Refining a minibinder against EspC

The starting design is an 86-residue minibinder whose four helices lie against the helices of EspC, an excreted virulence factor from Saccharopolyspora shandongensis.

Target: MSALERVLADVDAALMGISTGQQGIVHAQECLDEAGRPDGLGMLLGSRDEGALHALECADRAANELVRLHQMLSKIHDAVTPVAPVDQRKAGRRSKTVDW

Starting design: DEDEKEEIEKALKQIDNKNFNDKYDSQFDKVMKLFEPLAKYFSKKGNDDVLDVIKKAEKKVKKSKKKLKEFDSMDSSKLFKELKKD

Backbone model:
């Protein structure tokens, strides 16, 4: 295996890890949205209980930090993408078969 | 292809792995610290449906961090030096 082939293999593995990580963050955002349903966190809206208010604040902050984390992973993905093989950049990002 | 190799070398030189790794590790920690009290609240209330969804979210974040180890282990400086040896 040539040096170029070794470098591209390592970069490809890194890019796949970043992409899979991004999908995991999207799934976590979806779960947090589900927890926010009317019969979940929605039941706490307007509560005067300090425990409930703290839980709502933690959920709101977690949603914001997940957005920031996803944005950060996107920046890393964009930084690594120019290094990836052309075929990998066109084809591999369309896959929906990643197991979570 | 020498043109392709040069483009790759240029791109590797611009990657700052250490800076990226420090930033996203901190961000993962922030998220995990917020999920902990959230899960604890619904565990105490006995709301298993919401608790299960929150724990699922937490598990997805943990798995995401684990997958980033592929990038965390990538050493762009070392890869750049290996490519230059050719």
């Amino acid at each position: 295996m040539s040096a170029l082939e070794r470098v591209l293999a390592d970069v490809d593995a890194a890019l796949m890890g970043i992409s899979t990580g991004q999908q995991g963050i999207v799934h976590a955002q979806e779960c947090l949205d589900e927890a926010g349903r009317p019969d979940g966190l929605g039941m706490l809206l307007g509560s005067r209980d300090e425990g409930a208010l703290h839980a709502l604040e933690c959920a709101d902050r977690a949603a914001n930090e997940l957005v920031r984390l996803h944005q950060m992973l996107s920046k890393i993905h964009d930084a690594v993408t120019p290094v990836a093989p052309v075929d990998q950049r066109k084809a591999g990002r369309r896959s929906k078969t990643v197991d979570w | 292809d020498e043109d392709e190799k040069e483009e790759i070398e240029k791109a590797l030189k611009q990657i700052d792995n250490k800076n990226f790794n420090d930033k996203y590790d901190s961000q993962f920690d922030k998220v995990m610290k917020l999920f902990e009290p959230l899960a604890k609240y619904f565990s105490k209330k006995g709301n298993d449906d919401v608790l299960d969804v929150i724990k699922k979210a937490e598990k997805k974040v943990k798995k995401s961090k684990k997958k980033l180890k592929e990038f965390d282990s990538m050493d762009s400086s070392k890869l750049f030096k290996e490519l230059k040896k050719d």

Binder helices 2 and 3 supply most of the largely nonpolar interface. Helix 2 runs from target A79 to L41, helix 3 from target G40 to A14, and the outer helices cover patches around target V83 and V7. All structures and effects on binding described here are computed, not measured. Each mutant is made from the best design so far, the incumbent, and compared with it. Mutations always belong to the binder.

The first mutant combines V50E, A57V and D86W. V50 rests on target G40, A57 on target A28, and D86 grazes target A3. Predicted binding trails the incumbent's by far. No reliable pose emerges, so a poorly placed charge at 50 or crowding at 57 can only be suspected.

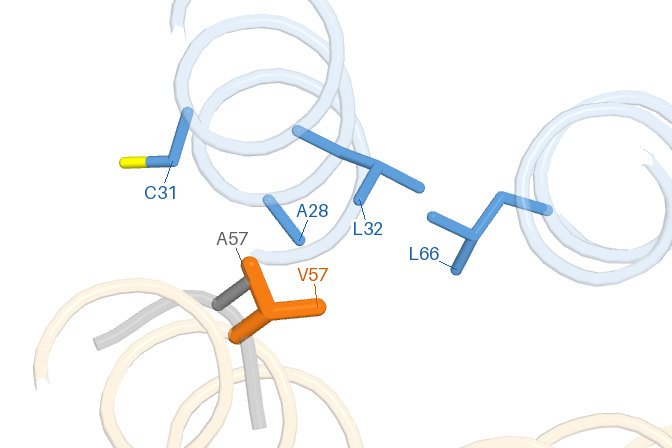
A57V near target A28, C31 and L32, with the old side chain gray, the new one orange and target residues blue. These views use one predicted model apiece and draw its polar contacts as dashes; some don't hold up in repeat predictions, and the text doesn't count them.

Next come L34N, L68A and D86G. L34 touches target R61, A62 and E65, L68 meets target I18 and L73, and D86 skims target A3. Predicted affinity is maintained, and the incumbent stays. N34 trades target E65 for C58, while A68 and G86 make little or no contact, suggesting that neither leucine is essential.

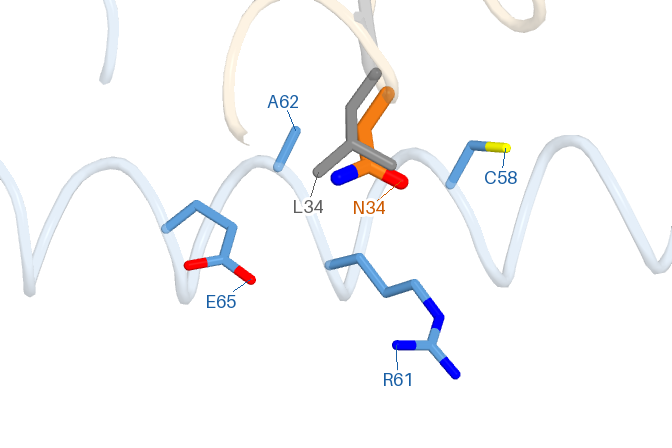
L34N beside target C58, R61, A62 and E65.

Q27L and K60A replace polar residues. Q27 hydrogen-bonds to target E65 and lies against L69 and M72, while K60 covers target H27 and A28. The modelled interaction becomes stronger, and both mutations are carried forward. L27 gives up the hydrogen bonds and nestles against target R68, L69 and M72, while A60 keeps the lysine's partners. Leucine may suit this greasy patch, and alanine may fit without surplus charge, but their contributions cannot be separated.

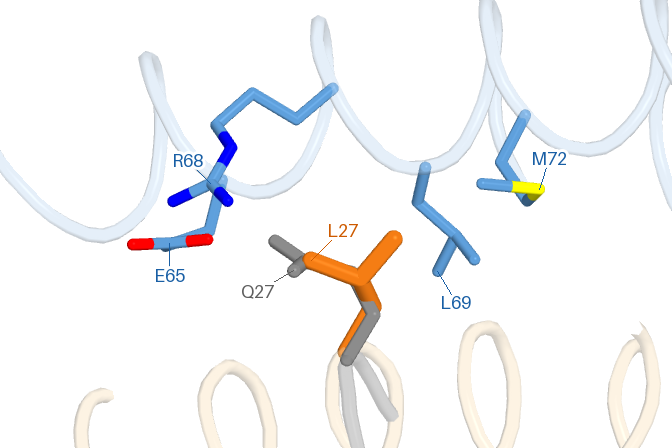
Q27L among target E65, R68, L69 and M72.

L38I, V50L and V53I reshape nonpolar side chains. L38 touches target A55 and A59, V50 now only brushes the region around target G40, and V53 meets target C31, E34 and A35. This binder is predicted to grip about the same and is set aside. I38 exchanges target A55 for C58, L50 reaches target G40, and I53 keeps its neighbours, so these sites seem to tolerate similar shapes.

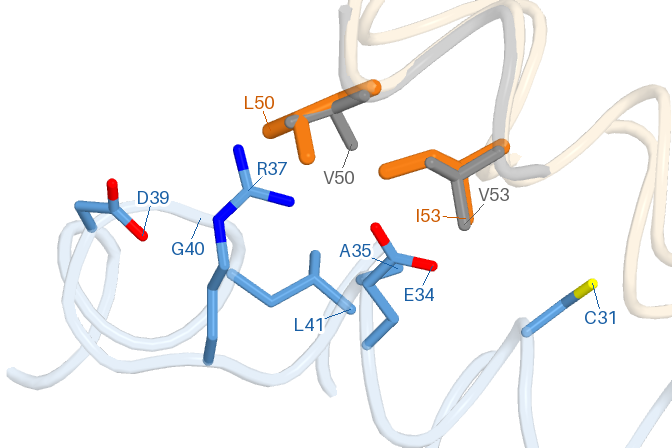
V53I and V50L near target C31, E34, A35 and G40.

A11L enlarges a residue lying on target P82 and V83, and I54M alters one that grazes target A35. Computed binding falls far behind the incumbent's. L11 keeps its partners and M54 settles against target L32 and A35, so the contacts do not explain the drop.

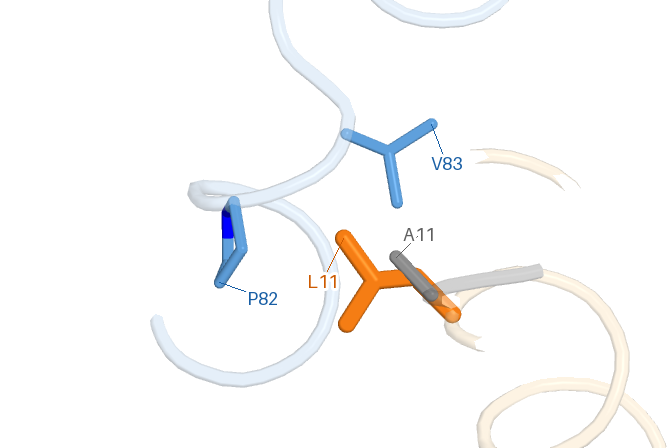
A11L against target P82 and V83.

A11L, at that same patch, is now paired with F42L, whose phenylalanine touches target L41. Predicted affinity decreases. L11 shifts to target V80 and P82, binder L12 loses target V83, and L42 hardly reaches target L41. Both mutants containing A11L fare poorly, hinting at limited room there, though neither isolates it.

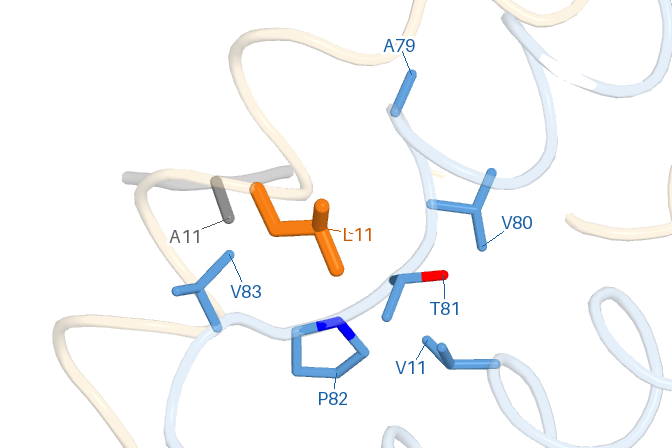
A11L with target V80, P82 and V83.

L34I and L79K replace leucines, the first touching target C58, R61 and A62, the second target V7. The predicted interaction is far weaker, with no dependable pose. Lysine may be ill suited to a nonpolar neighbour, or the beta-branched isoleucine may sit badly in helix 2.

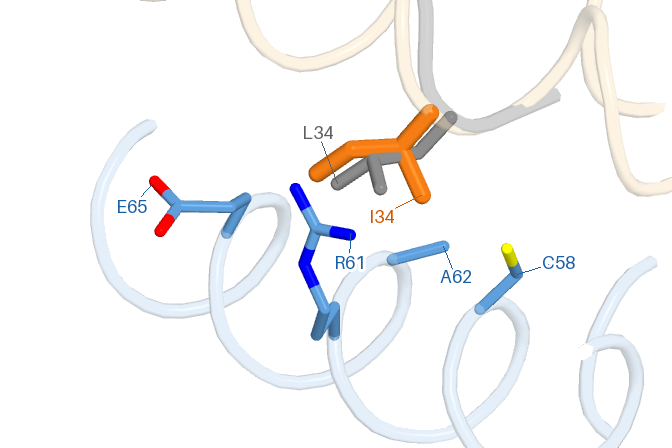
L34I near target C58, R61 and A62.

Another mutant joins L34A, F42L and K67N. L34 lies on target C58, R61 and A62, F42 on target L41, and K67 on target T20 and G21. This binder is expected to grip better and becomes the incumbent. A34 retains target R61 and A62, L42 retains target L41, and N67 meets target G17 and T20. Binder F35 also gains target A62, and binder L38 gains target L41. Smaller side chains may let their neighbours settle closer, though no single mutation can take the credit.

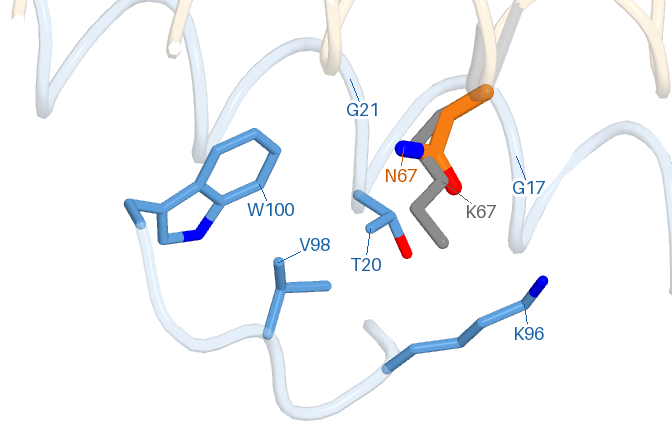
K67N beside target G17, T20 and G21.

I8V, F20W and L68E follow. I8 touches target V83, F20 target I76 and A79, and L68 target I18 and L73. Modelled binding trails the incumbent's. V8 moves to target L4, W20 adds target M72, and E68 is left with glancing contact. Since alanine was tolerated at 68, charge in a nonpolar site is a likelier cause than lost packing, although the other mutations may contribute.

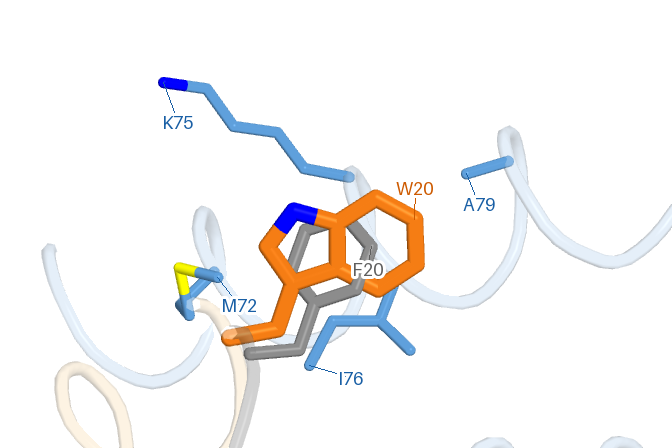
F20W alongside target M72, I76 and A79.

Y24W enlarges a ring resting on target I76, and E82Q neutralizes a residue skimming target A3. Computed affinity decreases. W24 adds target L73 and Q82 stays peripheral, but binder I8, I15 and F35 lose target V83, A79 and L32, respectively. The bigger ring may nudge the helices out of place.

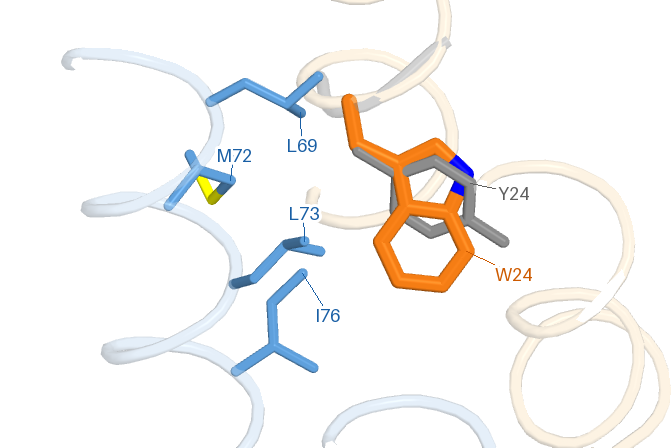
Y24W among target L69, M72, L73 and I76.

L12E, K23F and K45R come together. L12 sits on target V83, K23 on target M72, and K45 grazes target D49. The modelled interaction is much weaker. F23 and R45 keep the old contacts, but E12 lets go, and binder A11 loses target P82 and V83. The new charge plausibly peels helix 1 off this nonpolar patch.

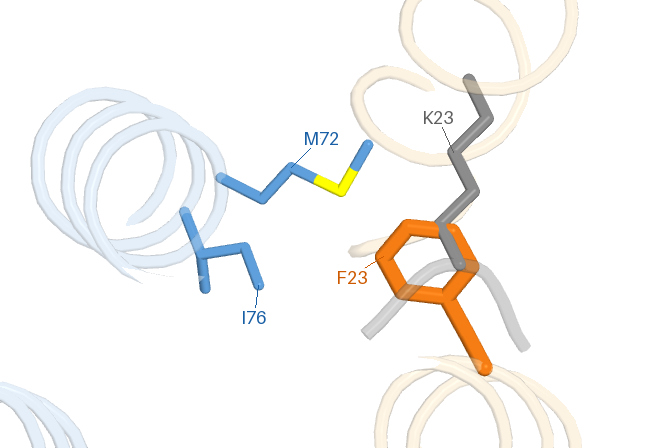
K23F near target M72 and I76.

L38V, V53S and L79M each alter a different helix. L38 touches target L41, A55 and A59, V53 target C31, E34 and A35, and L79 target V7 and D10. The predicted grip is about the same, so none is kept. V38 adds target C58, S53 holds only target A35, and M79 keeps its partners. A new salt bridge from binder D49 to target R37 may offset the lost packing.

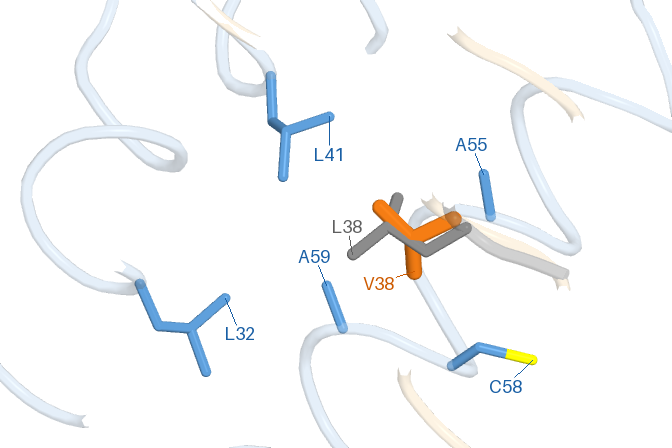
L38V amid target L41, A55, C58 and A59.

V53S and L79M are then tried at the same sites with L38 intact. Predicted binding resembles that of the incumbent, which remains. S53 again touches only target A35, and M79 stays on target V7 and D10, suggesting that the valine's wider contacts are dispensable.

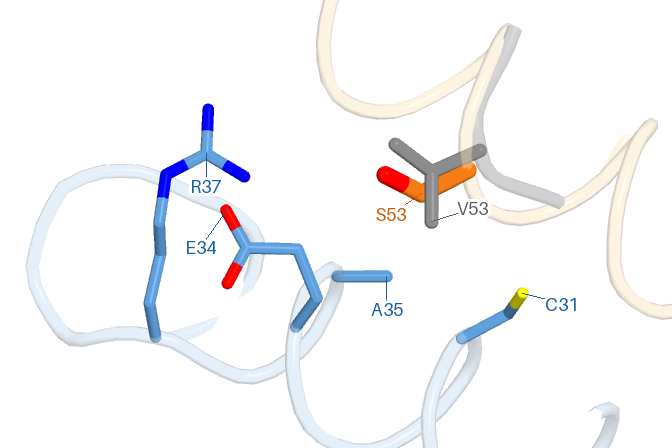
V53S beside target C31, E34 and A35.

F35L removes a ring touching target L32 and A62, while K55E reverses a charge with no lasting target contact. Modelled affinity is maintained, and the incumbent is unchanged. L35 keeps the same partners and E55 stays clear, so position 35 apparently need not be aromatic.

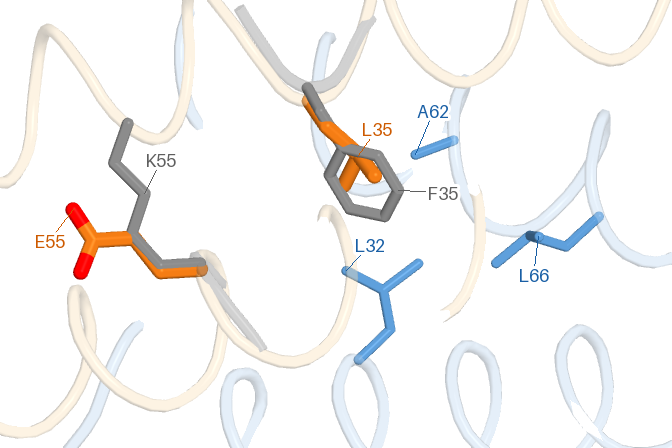
F35L and K55E, with target L32, A62 and L66.

L38V and L79M are paired next, replacing the leucines around target A55 and V7. The computed interaction is neither stronger nor weaker, and the pair is dropped. V38 swaps target A55 for C58, and M79 adds target V11 as binder M74 loses it. Packing seems merely redistributed.

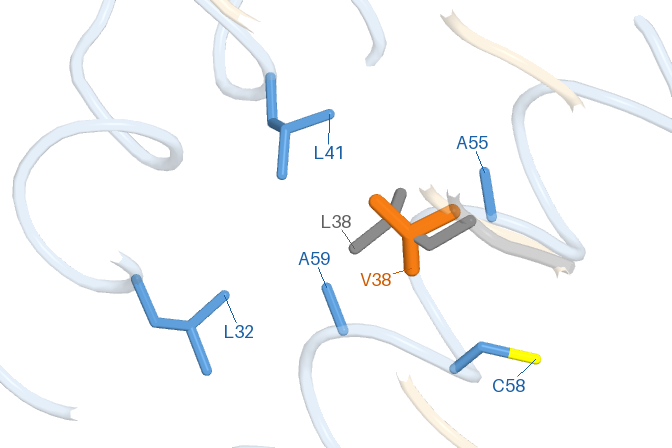
L38V near target L41, A55, C58 and A59.

L38Y and L79I alter the same leucines, which touch target L41, A55 and A59, and target V7 and D10, respectively. This binder is predicted to grip far worse, and its pose changes. Y38 lies among target L32, L44, G51 and A52, hydrogen-bonding to target D49 and the A52 backbone, while I79 keeps only target V7. Tyrosine is probably too large for the original site, though L79I may share the blame.

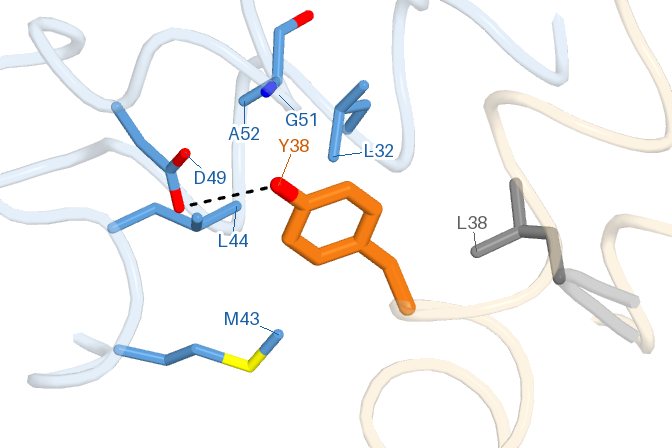
L38Y near target L32, L44, D49 and A52, with the old binder laid onto the new pose.

L38V, again near target A55, is combined with L68M and L83I. L68 touches target I18 and L73, and L83 touches target L4. Predicted binding resembles that of the incumbent, which is retained. V38 meets target L41, C58 and A59, M68 preserves the leucine's contacts, and I83 moves to target V7. Similar nonpolar side chains appear interchangeable here.

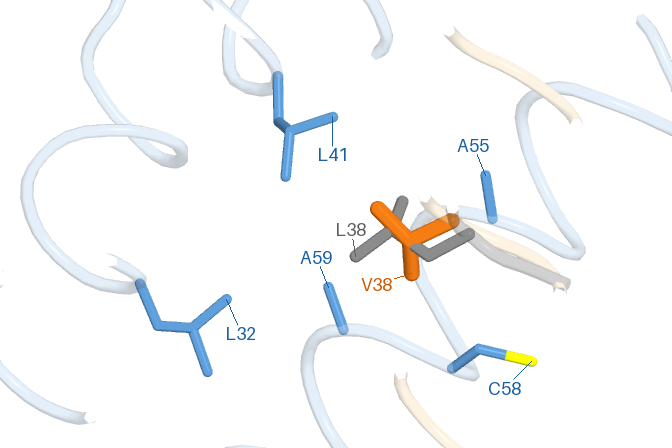
L38V with target L41, C58 and A59.

The best design overall carries Q27L, L34A, F42L, K60A and K67N. It has a confidently modelled interface and is predicted to bind far better than the starting design.

Final design: DEDEKEEIEKALKQIDNKNFNDKYDSLFDKVMKAFEPLAKYLSKKGNDDVLDVIKKAEKAVKKSKKNLKEFDSMDSSKLFKELKKD

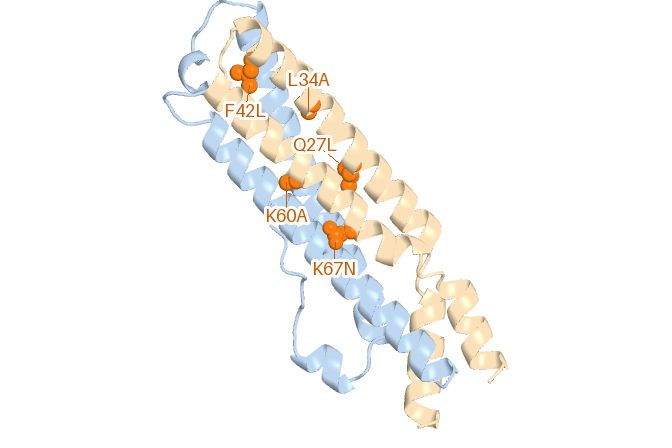
The final complex, with the target pale blue, the binder pale orange and side chains that differ from the start as orange spheres.

For this target, the predictions favor a long, close-fitting nonpolar face on binder helices 2 and 3. Binder F20, Y24, L27, F28 and F71 cover the stripe through target L69, M72, I76 and V80, while binder L38 and Y41 hold the region around target A55. The favored combinations are leucine at binder position 27 with alanine at 60, and alanine at 34 with leucine at 42 and asparagine at 67. Medium nonpolar side chains suit 35, 38, 68 and 79, and 53 also accepts serine.

Although every mutation was tested alongside others, the predictions argue against charge at binder positions 12, 50, 68 and 79, and against extra bulk at 11, 24 and 38. They favor side chains that fit while leaving their neighbours seated on the target.